A nanobody against a plasmid stabilization protein

The target is a plasmid stabilization protein from Lentisphaerota, possibly one domain of a longer chain.

Target sequence: MKVLFYAEAVQELRDAASYYKSIYTELGLDFQAEIKTQIHKISENPELSPIRDDMTRRISLARFPYFIIYLLEKDIIWIVAVAHHKRFPDYWKNRI

Starting nanobody: QVQLVESGGGLVQTGGSLRLSCAASGRTFSSYAMGWFRQAPGKEREFVSSINGDGSFTFYANSVKGRFTISRDNAKNTVYLQMNSLKAEDTAVYYCAAAYVPRGGVPLWGNFDYWGQGTQVTVSS

Structure prediction before any mutation:
């Protein structure tokens, strides 16, 4: 399936990767690598995570306190947000 | 069908600059996100940069951020990669790629539908 990011999700990914790189370079690379790994898992089995009332699904990163918020639309997986655990719930809801 | 042809590769010294171009044939170029990838001998192809259909969003691999700039000219069906402060590790075949993107989606490392044949960039000391 094709995976497309919302522009806001791209910015969140950039900001998070920048934050971890500011601690040390390898940590920023590890963050991006885990995002890529989780995107791969989503693309292989997009319905594994439960659908929520707003039609979105989420998956947690293993090493980092982030969710990937996504939705399925026909043959496209939309990455709606790369959300830190401490952000207020559903802050991305107005994107959908 | 979209065909992509890269140009502008060559030999350049460390610290130098090159500008790659990718000409797209086909219609509705603004409906396609464009990307640059590279592959060094014996290594996997890696993402370099991407730009969405109207050019409002760009994304860069960490290894090139601050040195490379992606841009597009939709009137000329062309995407560019300006490469500054080149290093030996930038030596690779550079590929242009295109993905159809409804509603301005961004295909970071994801599924690009069309690929060029590549242009060689060699950075020597």
């Amino acid at each position: 399936m094709k995976v497309l990011f919302y522009a806001e999700a791209v910015q969140e990914l950039r900001d998070a990767a920048s934050y971890y790189k500011s601690i040390y370079t390898e940590l920023g690379l590890d963050f991006q690598a885990e995002i890529k790994t989780q995107i791969h898992k989503i693309s292989e089995n997009p319905e594994l995570s439960p659908i929520r009332d707003d039609m979105t699904r989420r998956i947690s990163l293993a090493r980092f306190p982030y969710f990937i918020i996504y939705l399925l639309e026909k043959d496209i997986i939309w990455i709606v947000a790369v959300a830190h655990h401490k952000r207020f719930p559903d802050y991305w809801k107005n994107r959908i | 069908q979209v065909q992509l042809v890269e140009s502008g590769g060559g030999l350049v010294q460390t610290g130098g600059s090159l500008r790659l171009s990718c000409a797209a044939s086909g219609r509705t170029f603004s409906s396609y996100a464009m990307g640059w990838f590279r592959q060094a001998p014996g290594k996997e192809r890696e993402f370099v940069s991407s730009i969405n259909g109207d050019g409002s969003f760009t994304f860069y691999a960490n290894s090139v951020k601050g040195r490379f700039t992606i841009s597009r000219d939709n009137a000329k069906n062309t995407v560019y990669l300006q490469m500054n402060s080149l290093k030996a590790e930038d030596t690779a075949v550079y590929y242009c790629a295109a993905a159809y993107v409804p509603r301005g989606g961004v295909p970071l490392w994801g599924n690009f539908d069309y690929w060029g044949q590549g242009t060689q960039v060699t950075v020597s000391s």

The site combines the target's N-terminal segment, Met1 to Tyr6, with neighboring strand residues such as Trp78 and helical faces bearing Val10, Arg14, Lys36 and His40. The binder approaches mainly through CDR3, helped by CDR2. Numbering runs sequentially along each chain, without an antibody scheme.

All structures here are computed, and every verdict on binding comes from assessing those models, with nothing measured. Each step alters the baseline, the best design so far.

Next to the starting baseline, the D113T variant is predicted to bind far worse. In CDR3, Asp113 forms a salt bridge with the target's Lys2. Threonine cannot supply the charge, and no reliable complex emerges, suggesting that this ion pair anchors the loop.

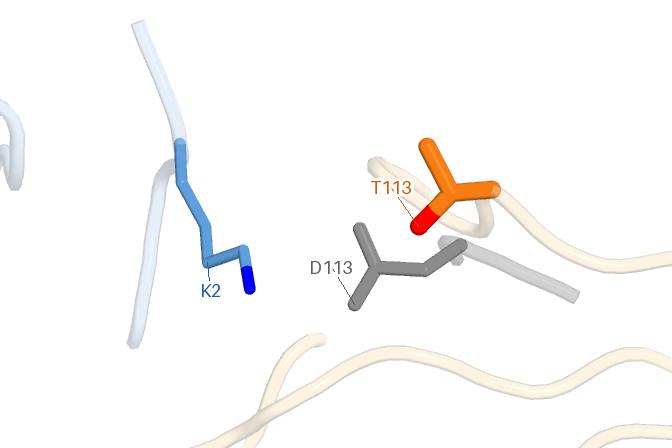
D113T beside the target's Lys2, with the old side chain gray, the new one orange and target residues blue. The close-ups each come from a single predicted structure, whose polar contacts are dashed; the text follows the consensus of the predictions, so the two can differ.

Once T58V+F59L+L108E is introduced, the modelled interaction weakens sharply, leaving no dependable pose. In CDR2, Thr58 had made a backbone hydrogen bond to the target's Arg14, which Phe59 grazed. In CDR3, Leu108 lay against the target's Phe5. A charge beside that ring is plausibly costly, but the three effects cannot be separated.

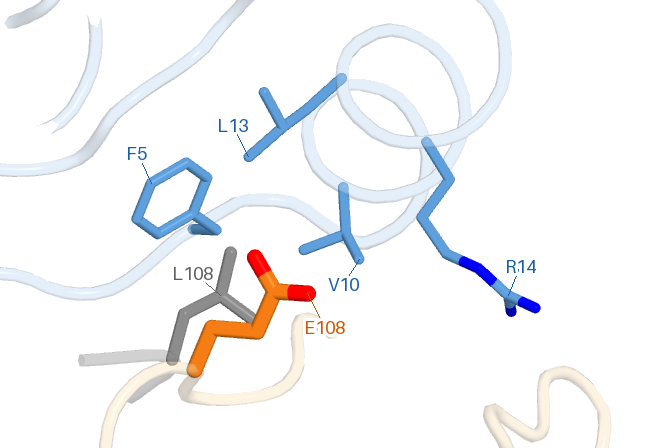
L108E among the target's Phe5, Val10, Leu13 and Arg14.

Carrying P107L, the binder improves in predicted binding and becomes the baseline. Like proline, leucine rests on the target's Leu4, but its greater flexibility may let CDR3 settle differently. Binder Val101 now also reaches Leu4, Phe57 meets the target's Val10, and Trp109 trades the target's Ile35 for Ile39. Binder Asn111 loses its hydrogen bond to the target's Val3 backbone.

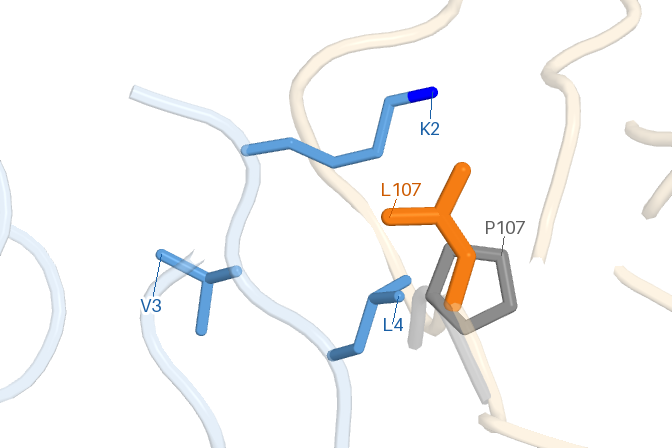
P107L with the target's Lys2, Val3 and Leu4.

The N111G change boosts predicted affinity and is kept. Asparagine lay against the target's Lys2, which glycine only brushes, and binder Phe57 slips off the target's Val10. These losses do not explain the gain; glycine may ease strain in the loop.

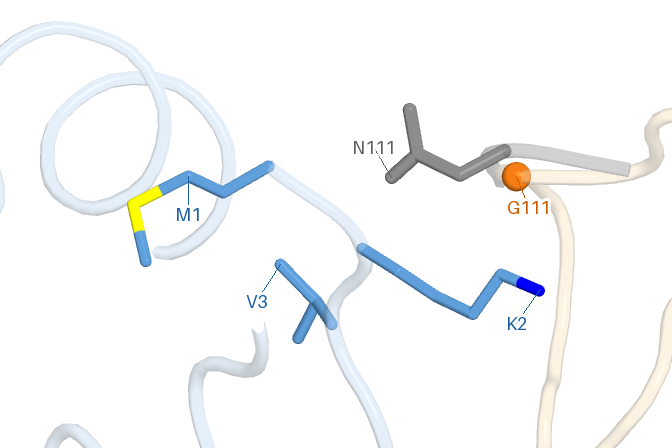
N111G near the target's Met1, Lys2 and Val3.

In models of the complex, V106I+L108V is predicted to bind more favorably than the baseline and replaces it. Ile106 retains valine's backbone hydrogen bond with the target's Phe5 and its packing on Phe5 and Val10, while adding Ala7. Val108 still touches Phe5. Binder Phe57 regains Val10, though framework Asn62 loses its hydrogen bond to the target's Gln32. Together, the two aliphatic side chains may fit this nonpolar patch more closely.

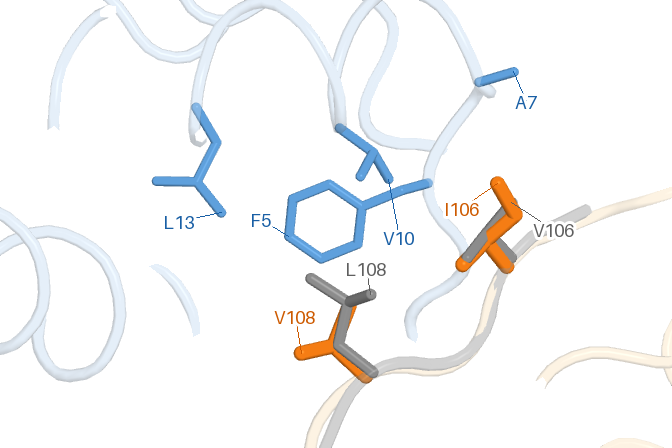
V106I+L108V with the target's Phe5, Ala7, Val10 and Leu13.

With V101G+P102W in place, predicted binding falls steeply, and the model finds no convincing arrangement. Both original CDR3 residues covered the target's Leu4, with Pro102 extending to Ile76 and Trp78. Stripping one side chain while greatly enlarging its neighbor probably spoils that fit.

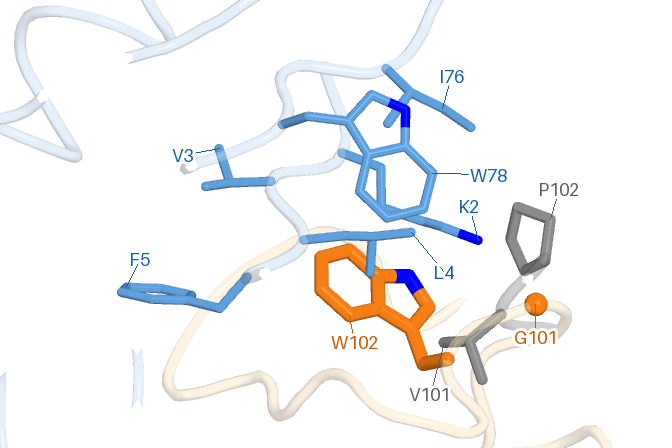
V101G+P102W laid onto the baseline pose, with the target's Leu4, Ile76 and Trp78.

Compared with the baseline, I106Y+W109Y+D113F is expected to bind far worse. Ile106 had packed around the target's Phe5, Trp109 against Phe5, Leu13 and Lys36, and Asp113 had paired with Lys2. No trustworthy pose remains. Losing the charge could suffice, as D113T suggests, so the tyrosines cannot be judged.

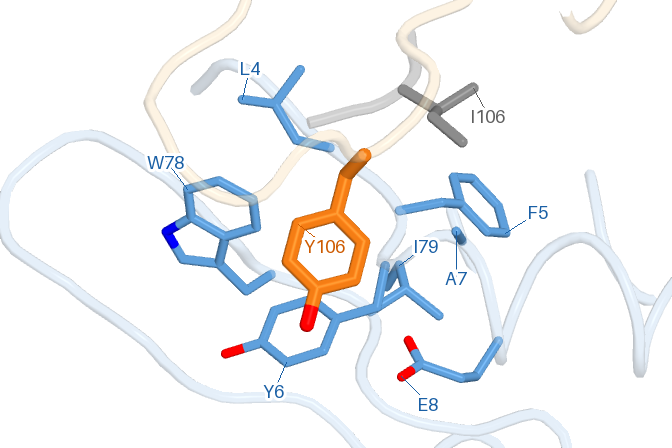
I106Y overlaid on the baseline pose, near the target's Phe5, Tyr6 and Ala7.

Once P102Y+I106P+L107Y is introduced, the computed interaction is much weaker and its geometry uncertain. Tyrosines replace two smaller residues that lay on the target's Leu4. Proline at 106 has no amide hydrogen, which could break the backbone pairing with the target's Phe5. Either crowding or lost pairing may be responsible.

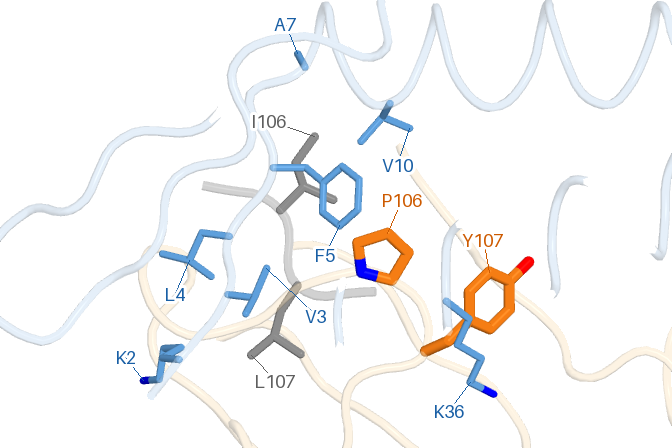
I106P+L107Y placed on the baseline pose, with the target's Lys2, Leu4 and Phe5.

Carrying G105A, the binder is heavily impaired in predicted binding. This CDR3 glycine only skims the target's Leu4, Phe5 and Trp78, whereas alanine presses on Leu4 and Trp78. Binder Pro102 leaves the target's Ile76, and Arg103 loses Trp78 and its salt bridge to Glu73. Although other contacts appear, even a methyl group seems to disturb the loop.

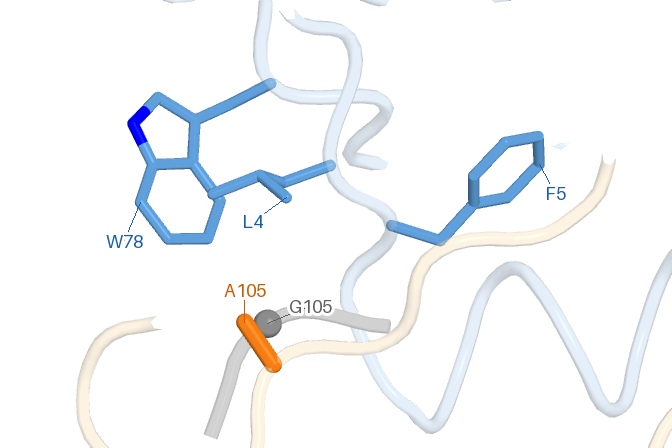
G105A beside the target's Leu4, Phe5 and Trp78.

The F57I+P102G+L107T combination severely compromises predicted affinity, and no credible pose is found. Phe57 had covered the target's Ala7 and Val10, Pro102 the patch around Trp78, and Leu107 Lys2 and Leu4. All three replacements are smaller, so reduced nonpolar contact is a likely shared cause.

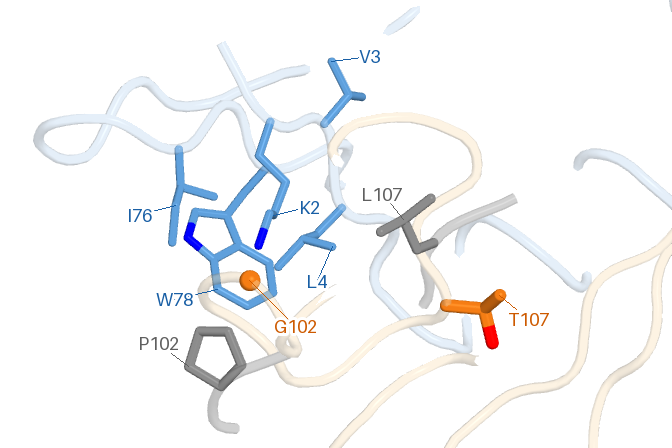
P102G+L107T superimposed on the baseline pose, with the target's Lys2, Leu4, Ile76 and Trp78.

In the modelled complex, F59M+G111R+D113T is expected to bind far less favorably than the baseline. None of the new residues holds a lasting contact, so position 59 gives up the target's Val10 and position 113 its salt bridge to Lys2. Binder Phe57 shifts from the target's Ala7 to Arg14. Arginine near Lys2 may add repulsion, though D113T was already damaging alone.

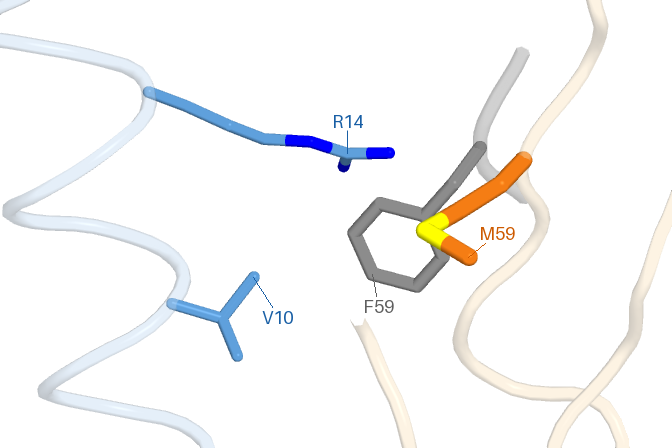
F59M with the target's Val10 and Arg14.

With G105F in place, predicted binding drops drastically, without a well-defined complex. Glycine sat lightly against the target's Leu4, Phe5 and Trp78, and a phenyl ring is presumably hard to accommodate there.

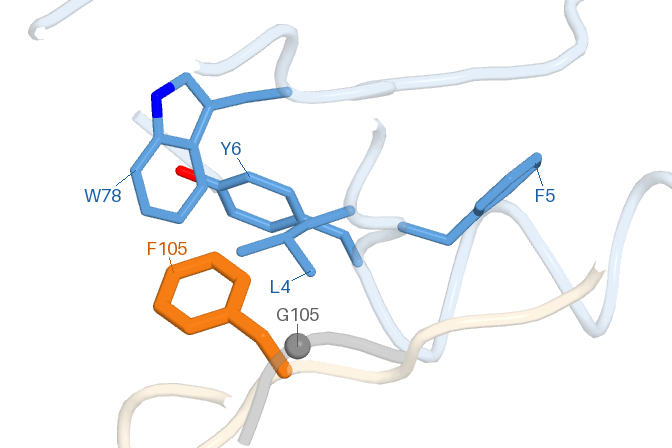
G105F near the target's Leu4, Phe5, Tyr6 and Trp78.

Next to the baseline, W109I is predicted to bind far worse. Tryptophan spans the target's Phe5, Leu13 and Lys36, while the isoleucine variant yields no reliable pose. Hydrophobicity alone appears insufficient, and the broad indole ring is probably needed to bridge strand and helices.

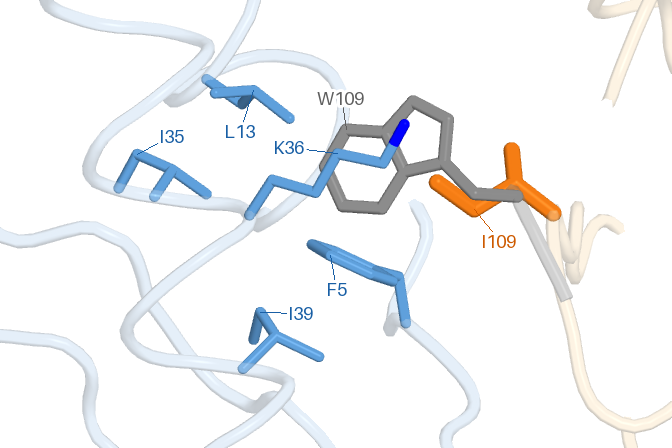
W109I laid onto the baseline pose, among the target's Phe5, Leu13, Lys36 and Ile39.

Once G105M is introduced, the modelled interaction weakens greatly. Methionine turns glycine's light touch into packing on the target's Tyr6 and Trp78. However, binder Phe59 loses the target's Val10, Pro102 loses Ile76, and Arg103 loses Glu73. Even a flexible side chain seems to unsettle the binder's seating.

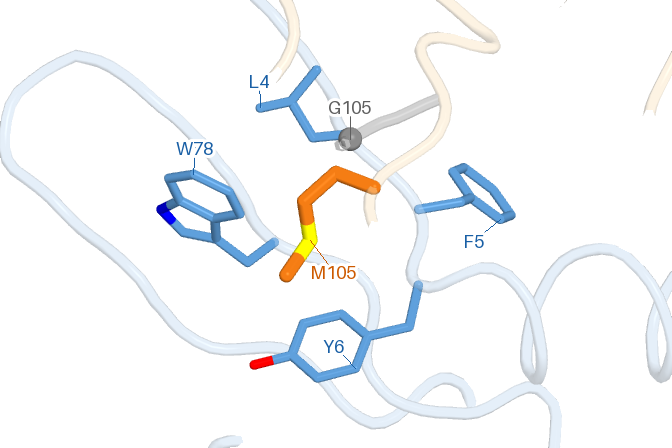
G105M with the target's Leu4, Phe5, Tyr6 and Trp78.

Carrying F57Y+R103P+G110L, the binder improves in predicted binding and becomes the baseline. Where glycine had no steady partner, Leu110 forms a backbone hydrogen bond with the target's Val3 and packs against Val3 and His40. Tyr57 keeps the target's Val10 but leaves Ala7, while Pro103 surrenders the Glu73 salt bridge and only grazes Trp78. Elsewhere, binder Phe59 gains Arg14, Asn62 recovers Gln32, and Pro102 leaves Ile76.

Leu110 is an attractive explanation, but no variant isolates it. The Glu73 and Ile76 contacts prove dispensable here, so their loss may not explain the earlier results at position 105.

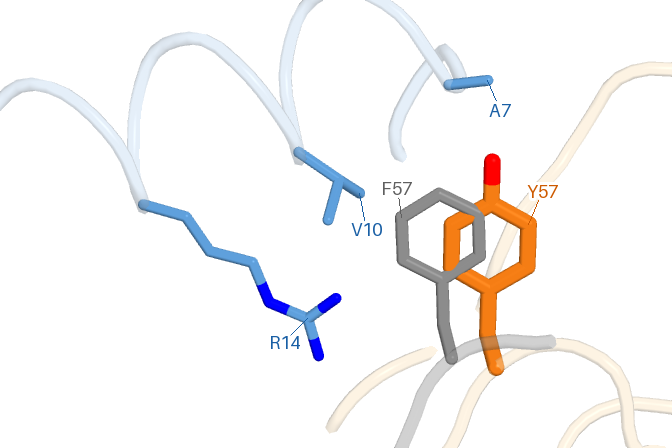
F57Y beside the target's Ala7, Val10 and Arg14.

On this baseline, G105F compromises predicted affinity, though less severely than before. The ring packs on the target's Leu4, Tyr6 and Trp78, far more contact than glycine makes. Yet binder Pro102 loses Trp78, Phe59 loses Arg14, and Asn62 loses its bond to Gln32. Local packing again seems to come at the expense of the wider fit.

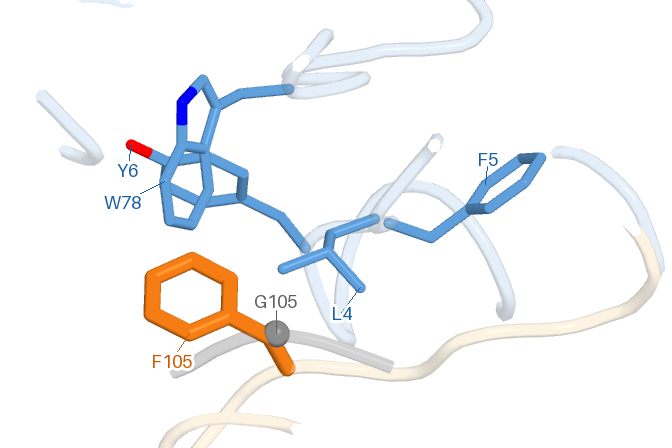
G105F among the target's Leu4, Phe5, Tyr6 and Trp78.

The best design overall carries F57Y+R103P+V106I+P107L+L108V+G110L+N111G. It is predicted to bind far better than the start, with a confidently modelled interface.

Final sequence: QVQLVESGGGLVQTGGSLRLSCAASGRTFSSYAMGWFRQAPGKEREFVSSINGDGSYTFYANSVKGRFTISRDNAKNTVYLQMNSLKAEDTAVYYCAAAYVPPGGILVWLGFDYWGQGTQVTVSS

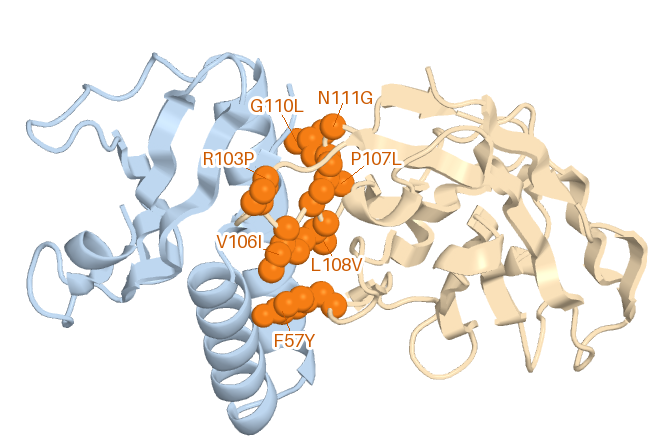
The final complex, with the target pale blue, the binder pale orange and side chains that differ from the start as orange spheres.

The predictions favor a CDR3 that follows the target's first strand, with backbone hydrogen bonds from positions 100, 110 and 106 to Lys2, Val3 and Phe5. Aliphatic side chains at binder positions 101, 102, 106 to 108 and 110 cover this strand, with leucine preferred to proline at 107. Binder Asp113 supplies the negative charge for Lys2, and Trp109 provides a large aromatic surface against the target's Phe5, Lys36 and Ile39, plus a hydrogen bond to His40. CDR2 aromatics at 57 and 59 cover the target's Val10.

The models also favor glycine at binder position 105, and prefer it to asparagine at 111. They argue most clearly against adding a side chain at 105, neutralizing Asp113 or replacing Trp109 with a smaller aliphatic residue. Replacing Pro102, putting proline at 106 or placing a charge at 108 also looks unfavorable, although these changes appear only in combinations.